Biochemist: The target is a DUF5619 domain-containing protein from Archaeoglobi, possibly just one domain of it: MEELIIEKEVEFEEAERIARKMANEKGSAIFLAYHDPKTGLKYPNVDCCGERTWELYAKTRGGNFRVKIGVIEFIFRID

The starting antibody Fv is: VH: EVQLQQSGAELVRPGALVKLSCKASGFTSTEDVVHWVKQRPEQGLELIGWISPQLGLIIYDPKFQDKASITADTSSNTAYLQLSSLTSEDTAVYYCARIDGDFPLYWGQGTTLTVSS VL: DIKMTQSPSSMSASLGESVTITCKASRDISNQLSWYQQKPWKSPKTLIYYTNRLADGVPSRFSGSGSGQDYSLTISSLESDDTATYYCLQYFDPYYTFGSGTKLELK

Backbone model:
Amino acid sequence: MEELIIEKEVEFEEAERIARKMANEKGSAIFLAYHDPKTGLKYPNVDCCGERTWELYAKTRGGNFRVKIGVIEFIFRID
Amino acid sequence: EVQLQQSGAELVRPGALVKLSCKASGFTSTEDVVHWVKQRPEQGLELIGWISPQLGLIIYDPKFQDKASITADTSSNTAYLQLSSLTSEDTAVYYCARIDGDFPLYWGQGTTLTVSS
Amino acid sequence: DIKMTQSPSSMSASLGESVTITCKASRDISNQLSWYQQKPWKSPKTLIYYTNRLADGVPSRFSGSGSGQDYSLTISSLESDDTATYYCLQYFDPYYTFGSGTKLELK
């Protein structure tokens, strides 16, 4: 999976804006998943299958682009 | 051309167990996420759950957690839905639906299950 | 879980008219919504996916639009073959949910 790392400590809302901007510059982006280790927030939030189920879910949907803003991770599918 | 061929209609007694199958052919992607969907007579559609054998991920809707078991045999491109402790509430048409790497879903023809005393 | 509120539950329309069916999600589903057509005794048929992408073999008189929580299917130039029940589906999270359906009848 292609990865873009931006070393910037920002709140989730700003991280999301940056990540969506970067993904949309690559092509038609579909948001699939996020994980914020600082708060424990993740999407999708599934009760089964281990702590990285959000990442596995994104892969089942063809996730192919990861943006990491500081420690916050986002996964997209770029068409 | 992609095809999903489901097993034939079942007439079973309450308390029985049934295993339904869904065989895929013509798909080009190795991503073979297979979904099972229930439709009761004159009712809408409900997700039962889905499986990605390649990634080792199986998701059940909480309503079906204790009713359904989803498995797959990748060597035969076949997914299975097992339903246990059958009641009249399980009388429905059961669809399999599969992606080919990504949406859209491709649907099987459905399998009618009748639970009758 | 994400609830899908589909409207109307049924409608009648005349040949050649346009109709619009709506689905409202209980949260933002980021355009991850499909529309299905189901005729009696048949499996669902995909019409639209990712809000506005037309599935292969589907006539262009079917179109989808929306964003966030609000989505619609428009069927223009109605034909008798369009008599069916229509469903939306969100797949933004792993627990996919369908709308309750819209029965469309030609009068």

How does it sit?

Structural biologist: All structures and binding effects here come from prediction, not from laboratory measurement. Numbering runs sequentially along each chain; I mark binder residues heavy or light, and unmarked residues are the target's. Heavy CDR-H2 lies against the helix carrying Leu56, Tyr57, Lys59 and Thr60. Light CDR-L1 and CDR-L2 meet the strand at Ile30, while CDR-L3 reaches Phe31, Tyr43 and the loop at Pro44 and Val46. Several hydrogen bonds converge on Arg61, and Arg77 and Asp79 form salt bridges with the binder.

Biochemist: How would you classify the first round, heavy L55I + D102E?

Structural biologist: As predicted to reduce affinity. The pose shifts: heavy Ile55 in CDR-H2 meets Pro44 and Val46, where leucine touched Lys59 and Thr60. In CDR-H3, the longer heavy Glu102 keeps the charge but loses the Arg77 salt bridge. Either change could be responsible, so the parent sequence stays.

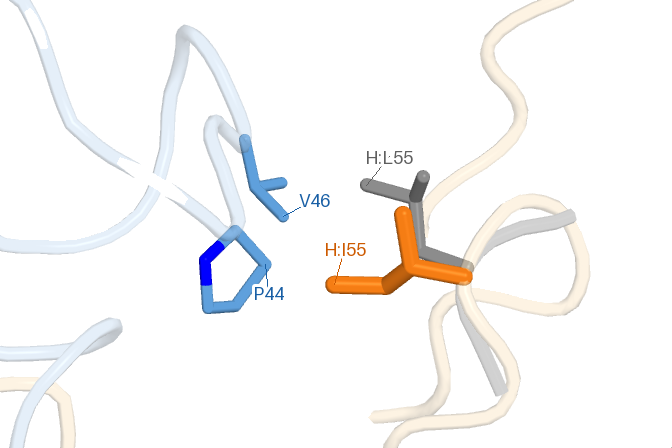
Heavy L55I near Pro44 and Val46, with the old binder laid onto the new pose; old side chains are gray, new ones orange and target residues blue. In every panel, a dashed line is a polar contact in that particular model; some don't hold up in repeat predictions, and the text doesn't count them.

Biochemist: What is the expected outcome of heavy D102N against the parent sequence?

Structural biologist: Binding is likely impaired. Neutral heavy Asn102 cannot form the Arg77 salt bridge and touches Asp47 in a different pose. That pairing probably helps orient the binder, so aspartate stays.

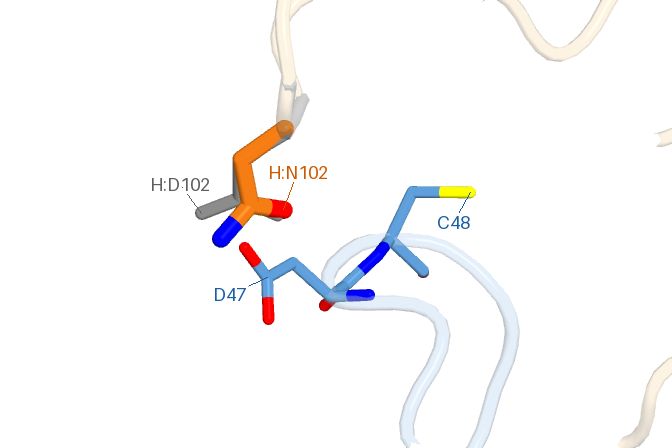
Heavy D102N near Asp47 and Cys48, with the old binder laid onto the new pose.

Biochemist: Is light R53K beneficial, detrimental or neutral?

Structural biologist: Detrimental, by prediction. Light Arg53 in CDR-L2 pairs with Asp79 despite the nearby positive Arg77, whereas lysine finds no lasting partner. Arginine's longer reach and broad guanidinium group may be what the bridge needs.

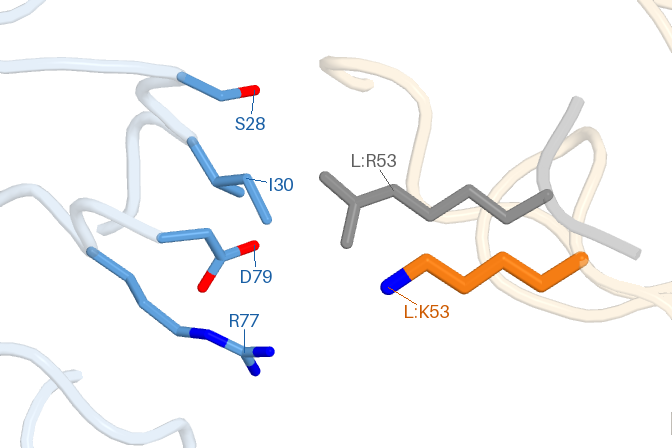
Light R53K with Ser28, Ile30, Arg77 and Asp79.

Biochemist: Does light F92Y make the binder stickier?

Structural biologist: No, it is predicted to be less sticky. Light Phe92 in CDR-L3 rests against Phe31 and Tyr43. The added hydroxyl may crowd that spot, but the variant cannot be placed reliably enough to tell.

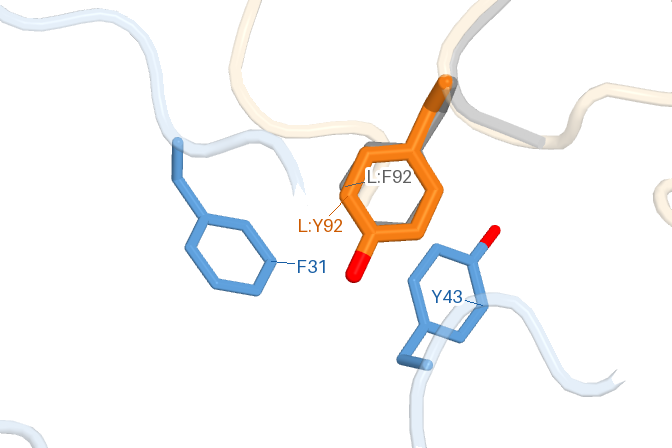
Light F92Y laid onto the earlier pose, beside Phe31 and Tyr43.

Biochemist: How does light Y50Q + F92V classify?

Structural biologist: As strongly affinity-reducing in the prediction. Light Tyr50 in CDR-L2 covers Ile30 and Arg77 and hydrogen-bonds to Arg61, while light Phe92 meets Phe31 and Tyr43. With both rings gone, no dependable pose emerges, and I cannot divide the blame.

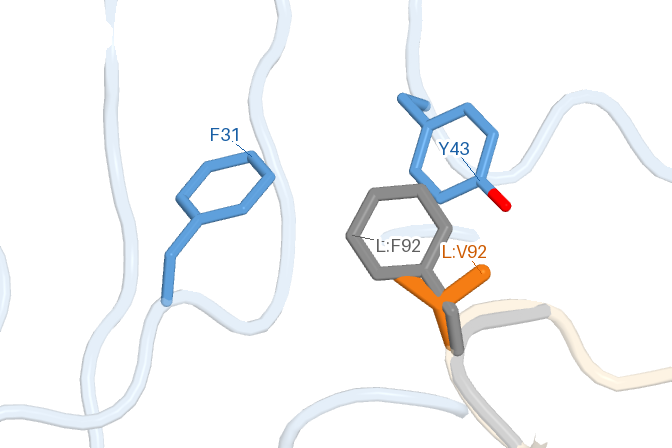
Light F92V laid onto the earlier pose, beside Phe31 and Tyr43.

Biochemist: What should we expect from light Y96K?

Structural biologist: Likely weaker binding than the parent sequence. Light Tyr96 in CDR-L3 only grazes Tyr57 and Arg61; lysine contacts Cys49 in another pose. A positive charge near Arg61 may disfavor the original arrangement.

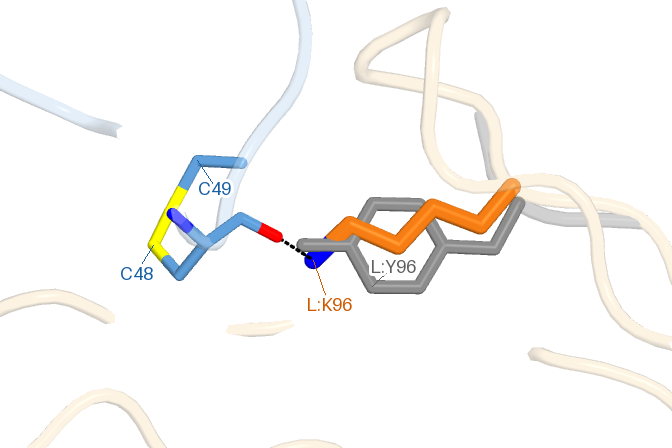
Light Y96K near Cys48 and Cys49, with the old binder laid onto the new pose.

Biochemist: Which label fits heavy L57M + light F92G?

Structural biologist: Predicted beneficial, and it becomes the parent sequence. Heavy Met57 in CDR-H2 keeps leucine's contacts with Cys49 and Leu56 and adds Tyr57 and Thr60, plausibly because a longer, flexible chain can follow the helix. Light Gly92 trades ring packing for a backbone hydrogen bond to Tyr43, and light Ser30 gains one to the Phe31 backbone. Heavy Phe103 and light Tyr50 lose their Arg61 contacts. Neither change can claim the gain alone.

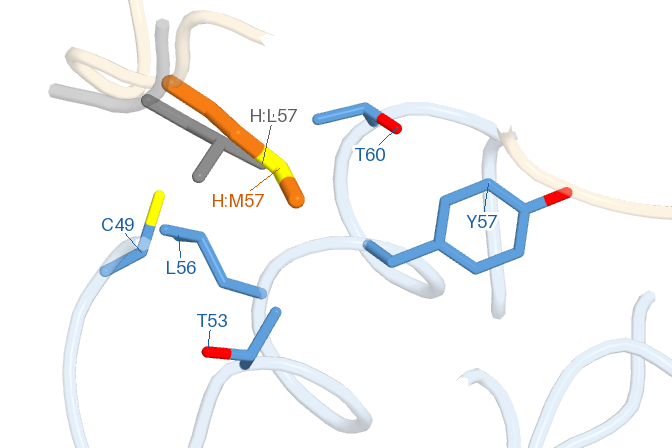
Heavy L57M with Cys49, Thr53, Leu56, Tyr57 and Thr60.

Biochemist: Is it stickier with light G92D?

Structural biologist: No, the prediction is far less sticky, with no trustworthy pose. Light Gly92 bonds to Tyr43 through its backbone. Aspartate would put a charge beside that ring and Phe31, where shedding its water is probably costly.

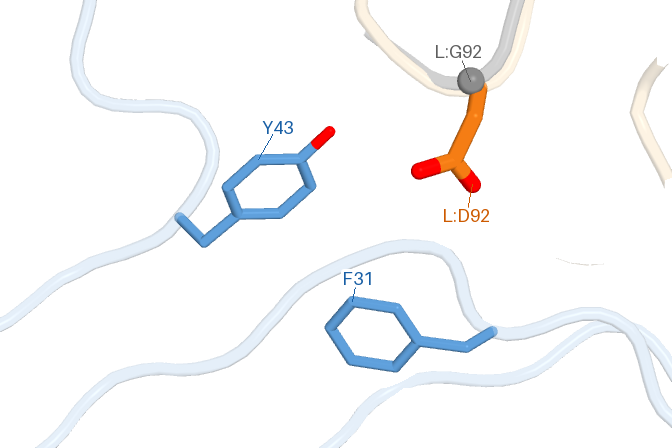
Light G92D laid onto the earlier pose, beside Phe31 and Tyr43.

Biochemist: How would you classify light D93G?

Structural biologist: As predicted to enhance affinity, so it is carried forward. In the parent sequence, light Asp93 only brushes Tyr43 and Tyr57. Glycine makes backbone hydrogen bonds to Tyr57 and Arg61, and light Ser30 now nestles against Phe31. Removing the side chain seems to let CDR-L3 settle closer.

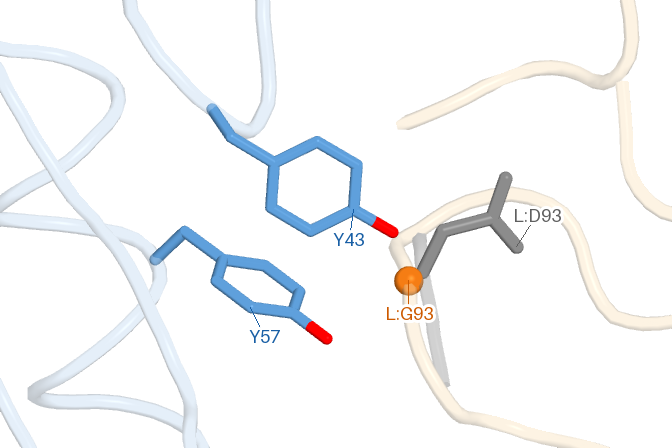
Light D93G with Tyr43 and Tyr57.

Biochemist: What is the outlook for light Q32W + R53K?

Structural biologist: Binding is likely much impaired, and the pose is uncertain. Light Gln32 in CDR-L1 touches Ile30 and hydrogen-bonds to Arg61 and the Phe31 backbone, a dual role that bulky tryptophan could hardly copy. But light R53K, which replaces Asp79's partner, was already unfavorable alone, so tryptophan's share is unclear.

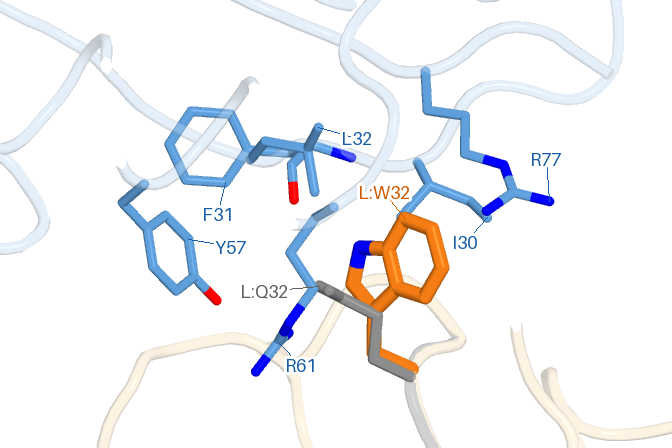
Light Q32W laid onto the earlier pose, among Ile30, Phe31, Leu32, Tyr57, Arg61 and Arg77.

Biochemist: What label does light G92S + G93P get?

Structural biologist: Neutral, as modelled, and the parent sequence stays. The glycines' backbone bonds give way to a shifted pose, with light Ser92 hydrogen-bonding to Arg20 and light Pro93 against Phe31, Leu32, Tyr34 and Tyr43. Heavy Met57 gains Val46 and Thr53, but heavy Trp50 leaves Thr60 and heavy Leu55 leaves Lys59. Gains and losses apparently cancel.

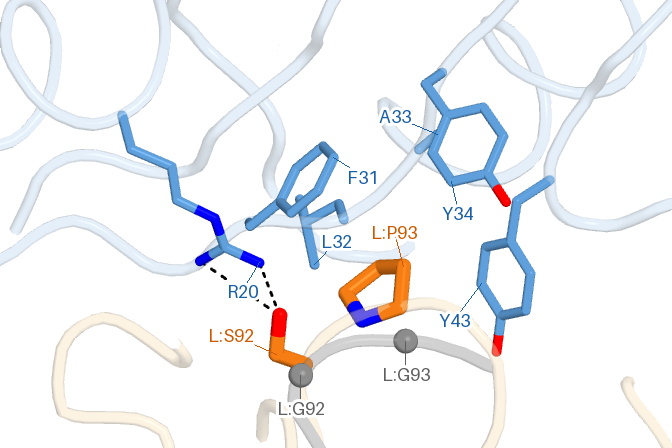
Light G92S + G93P near Arg20, Phe31, Leu32, Ala33, Tyr34 and Tyr43, with the old binder laid onto the new pose.

Biochemist: Does light Y95L add stickiness?

Structural biologist: No, it is predicted to be much less sticky. Light Tyr95 lies against Val46, and with leucine the binder has no reliable placement. That one contact hardly explains so large a drop; the ring may also support the shape of CDR-L3.

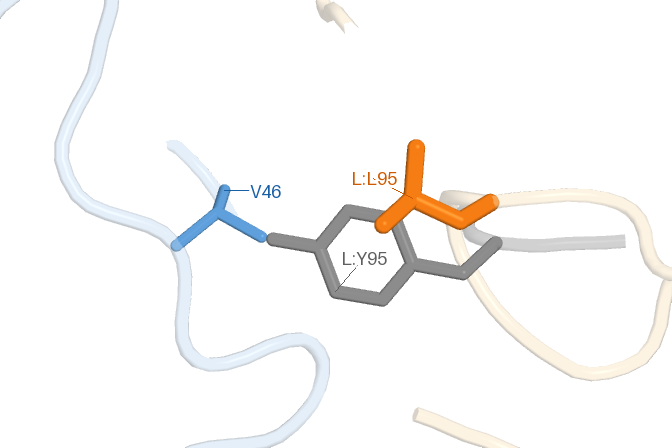
Light Y95L beside Val46.

Biochemist: Which class does light G93N fall into?

Structural biologist: Affinity-reducing, by prediction. The glycine's backbone bonds to Tyr57 and Arg61 vanish, and asparagine merely skims Tyr43 and Tyr57, as aspartate did. Light Tyr96 also loses its hold on Arg61. Since asparagine is neutral, charge alone is unlikely to be the trouble here.

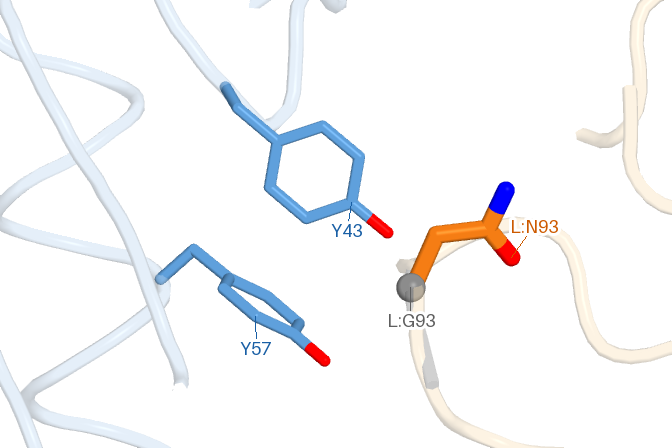
Light G93N with Tyr43 and Tyr57.

Biochemist: What is expected of light Y96F?

Structural biologist: Likely far weaker binding, without a settled pose. In this parent sequence, light Tyr96 both leans on Arg61 and hydrogen-bonds to it. Phenylalanine lacks only the hydroxyl, which suggests that group matters, through this bond or by supporting the loop.

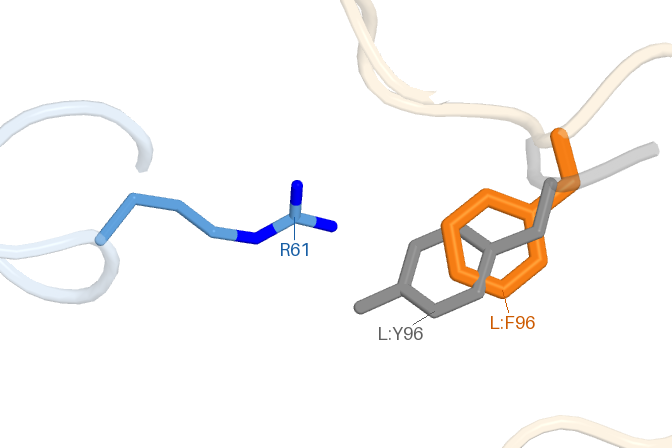
Light Y96F beside Arg61.

Biochemist: And your label for light Y50R?

Structural biologist: Strongly detrimental in the prediction. Light Tyr50 lies against Ile30 and Arg77, hydrogen-bonding to the latter. Arginine keeps Ile30, bonds to Ser28 and forms a salt bridge with Asp79, but abandons Arg77. Light Ser30 also loses its packing on Phe31. The new polar links apparently cannot replace a ring beside Arg77.

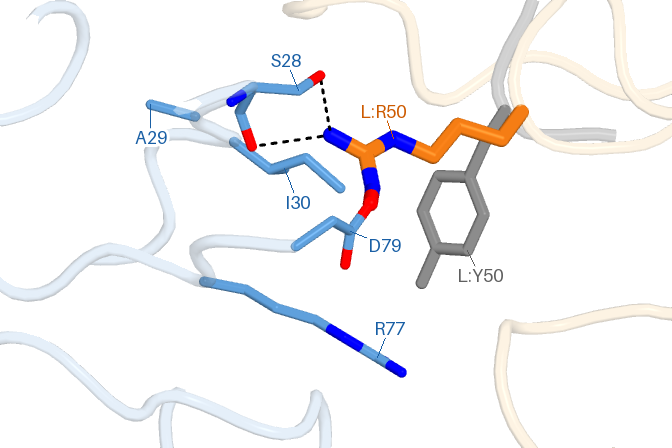
Light Y50R with Ser28, Ala29, Ile30, Arg77 and Asp79.

Biochemist: Would light S30Y be stickier?

Structural biologist: No, less sticky as modelled. Light Ser30 in CDR-L1 fits against Phe31 and bonds to its backbone. Tyrosine meets Arg20 instead, and the pose shifts, pulling heavy Trp50 off Thr60 and heavy Leu55 off Lys59. The ring is probably too large for serine's place.

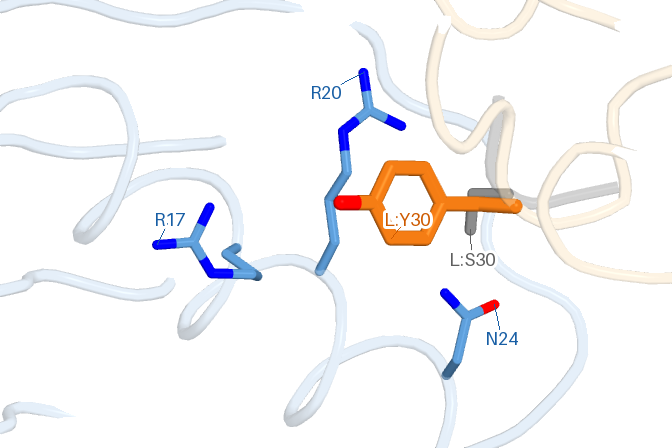
Light S30Y near Arg17, Arg20 and Asn24, with the old binder laid onto the new pose.

Biochemist: How do you classify heavy L55F?

Structural biologist: As affinity-enhancing in the prediction, giving a new parent sequence. Heavy Phe55 keeps leucine's contacts with Lys59 and Thr60 but drops Leu56, and light Gly93 and light Tyr96 lose their hydrogen bonds to Arg61. The contacts do not explain the gain, though a flat ring may cover the hydrocarbon stretch of Lys59 better.

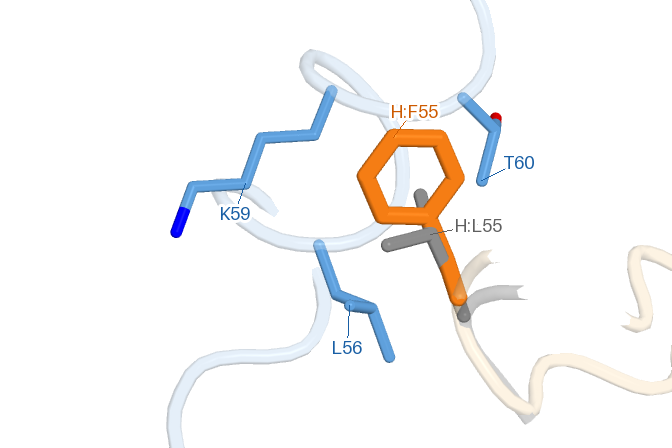
Heavy L55F with Leu56, Lys59 and Thr60.

Biochemist: What is the expected outcome of heavy I99H + light N52S?

Structural biologist: Binding is likely much impaired. Neither heavy position 99 in CDR-H3 nor light position 52 in CDR-L2 holds a target contact before or after. Yet heavy Met57 loses Thr60 and light Tyr50 loses its packing on Arg77. I suspect an indirect effect on loop shape, from either change or both.

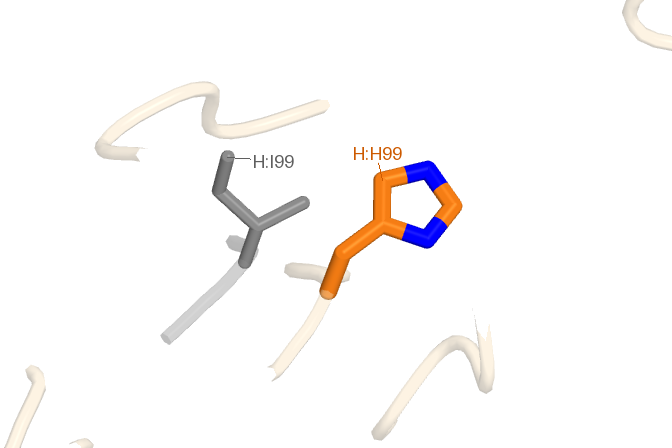
Heavy I99H, with no target residue close enough to draw.

Biochemist: Which design comes out best overall?

Structural biologist: The one carrying heavy L55F + L57M and light F92G + D93G. It is predicted to bind far better than the start, with a confidently modelled interface.

Its sequence is: VH: EVQLQQSGAELVRPGALVKLSCKASGFTSTEDVVHWVKQRPEQGLELIGWISPQFGMIIYDPKFQDKASITADTSSNTAYLQLSSLTSEDTAVYYCARIDGDFPLYWGQGTTLTVSS VL: DIKMTQSPSSMSASLGESVTITCKASRDISNQLSWYQQKPWKSPKTLIYYTNRLADGVPSRFSGSGSGQDYSLTISSLESDDTATYYCLQYGGPYYTFGSGTKLELK

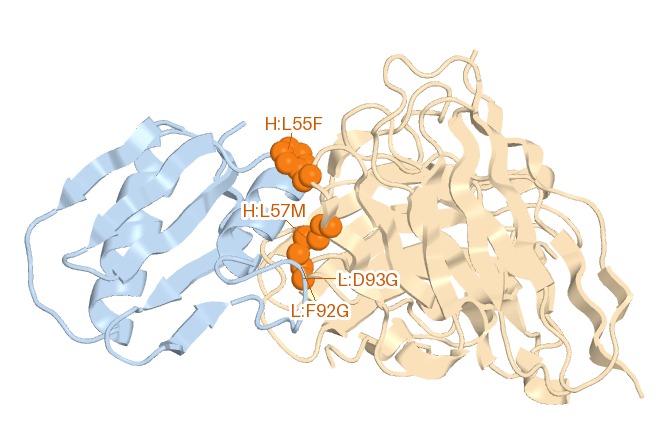
The whole final complex, with the target pale blue, the binder pale orange and side chains that differ from the start as orange spheres.

Biochemist: So what does this target want from a binder?

Structural biologist: Along the helix from Leu56 to Thr60, the predictions favor large hydrophobic side chains: heavy Trp50, heavy Phe55 and heavy Met57. Near Tyr43 and Tyr57 they favor a close backbone approach, with light Gly92 and light Gly93 supplying hydrogen bonds, although serine and proline together are tolerated in a shifted pose. Light Pro94 and light Tyr95 cover the Val46 loop, and light Tyr96 is best left with its hydroxyl.

At the Ile30 and Phe31 strand, they favor small, polar light Ser30 and the hydrogen bonding of light Gln32, with the ring of light Tyr50 spanning Ile30 and Arg77. The preferred charge pairs are heavy Asp102 with Arg77 and light Arg53 with Asp79.

They disfavor aspartate at light 92, aspartate or asparagine at light 93, bulk at light 30, positive charge at light 50 or 96, and seemingly conservative swaps in the salt bridges. Even positions that never touch the target call for caution.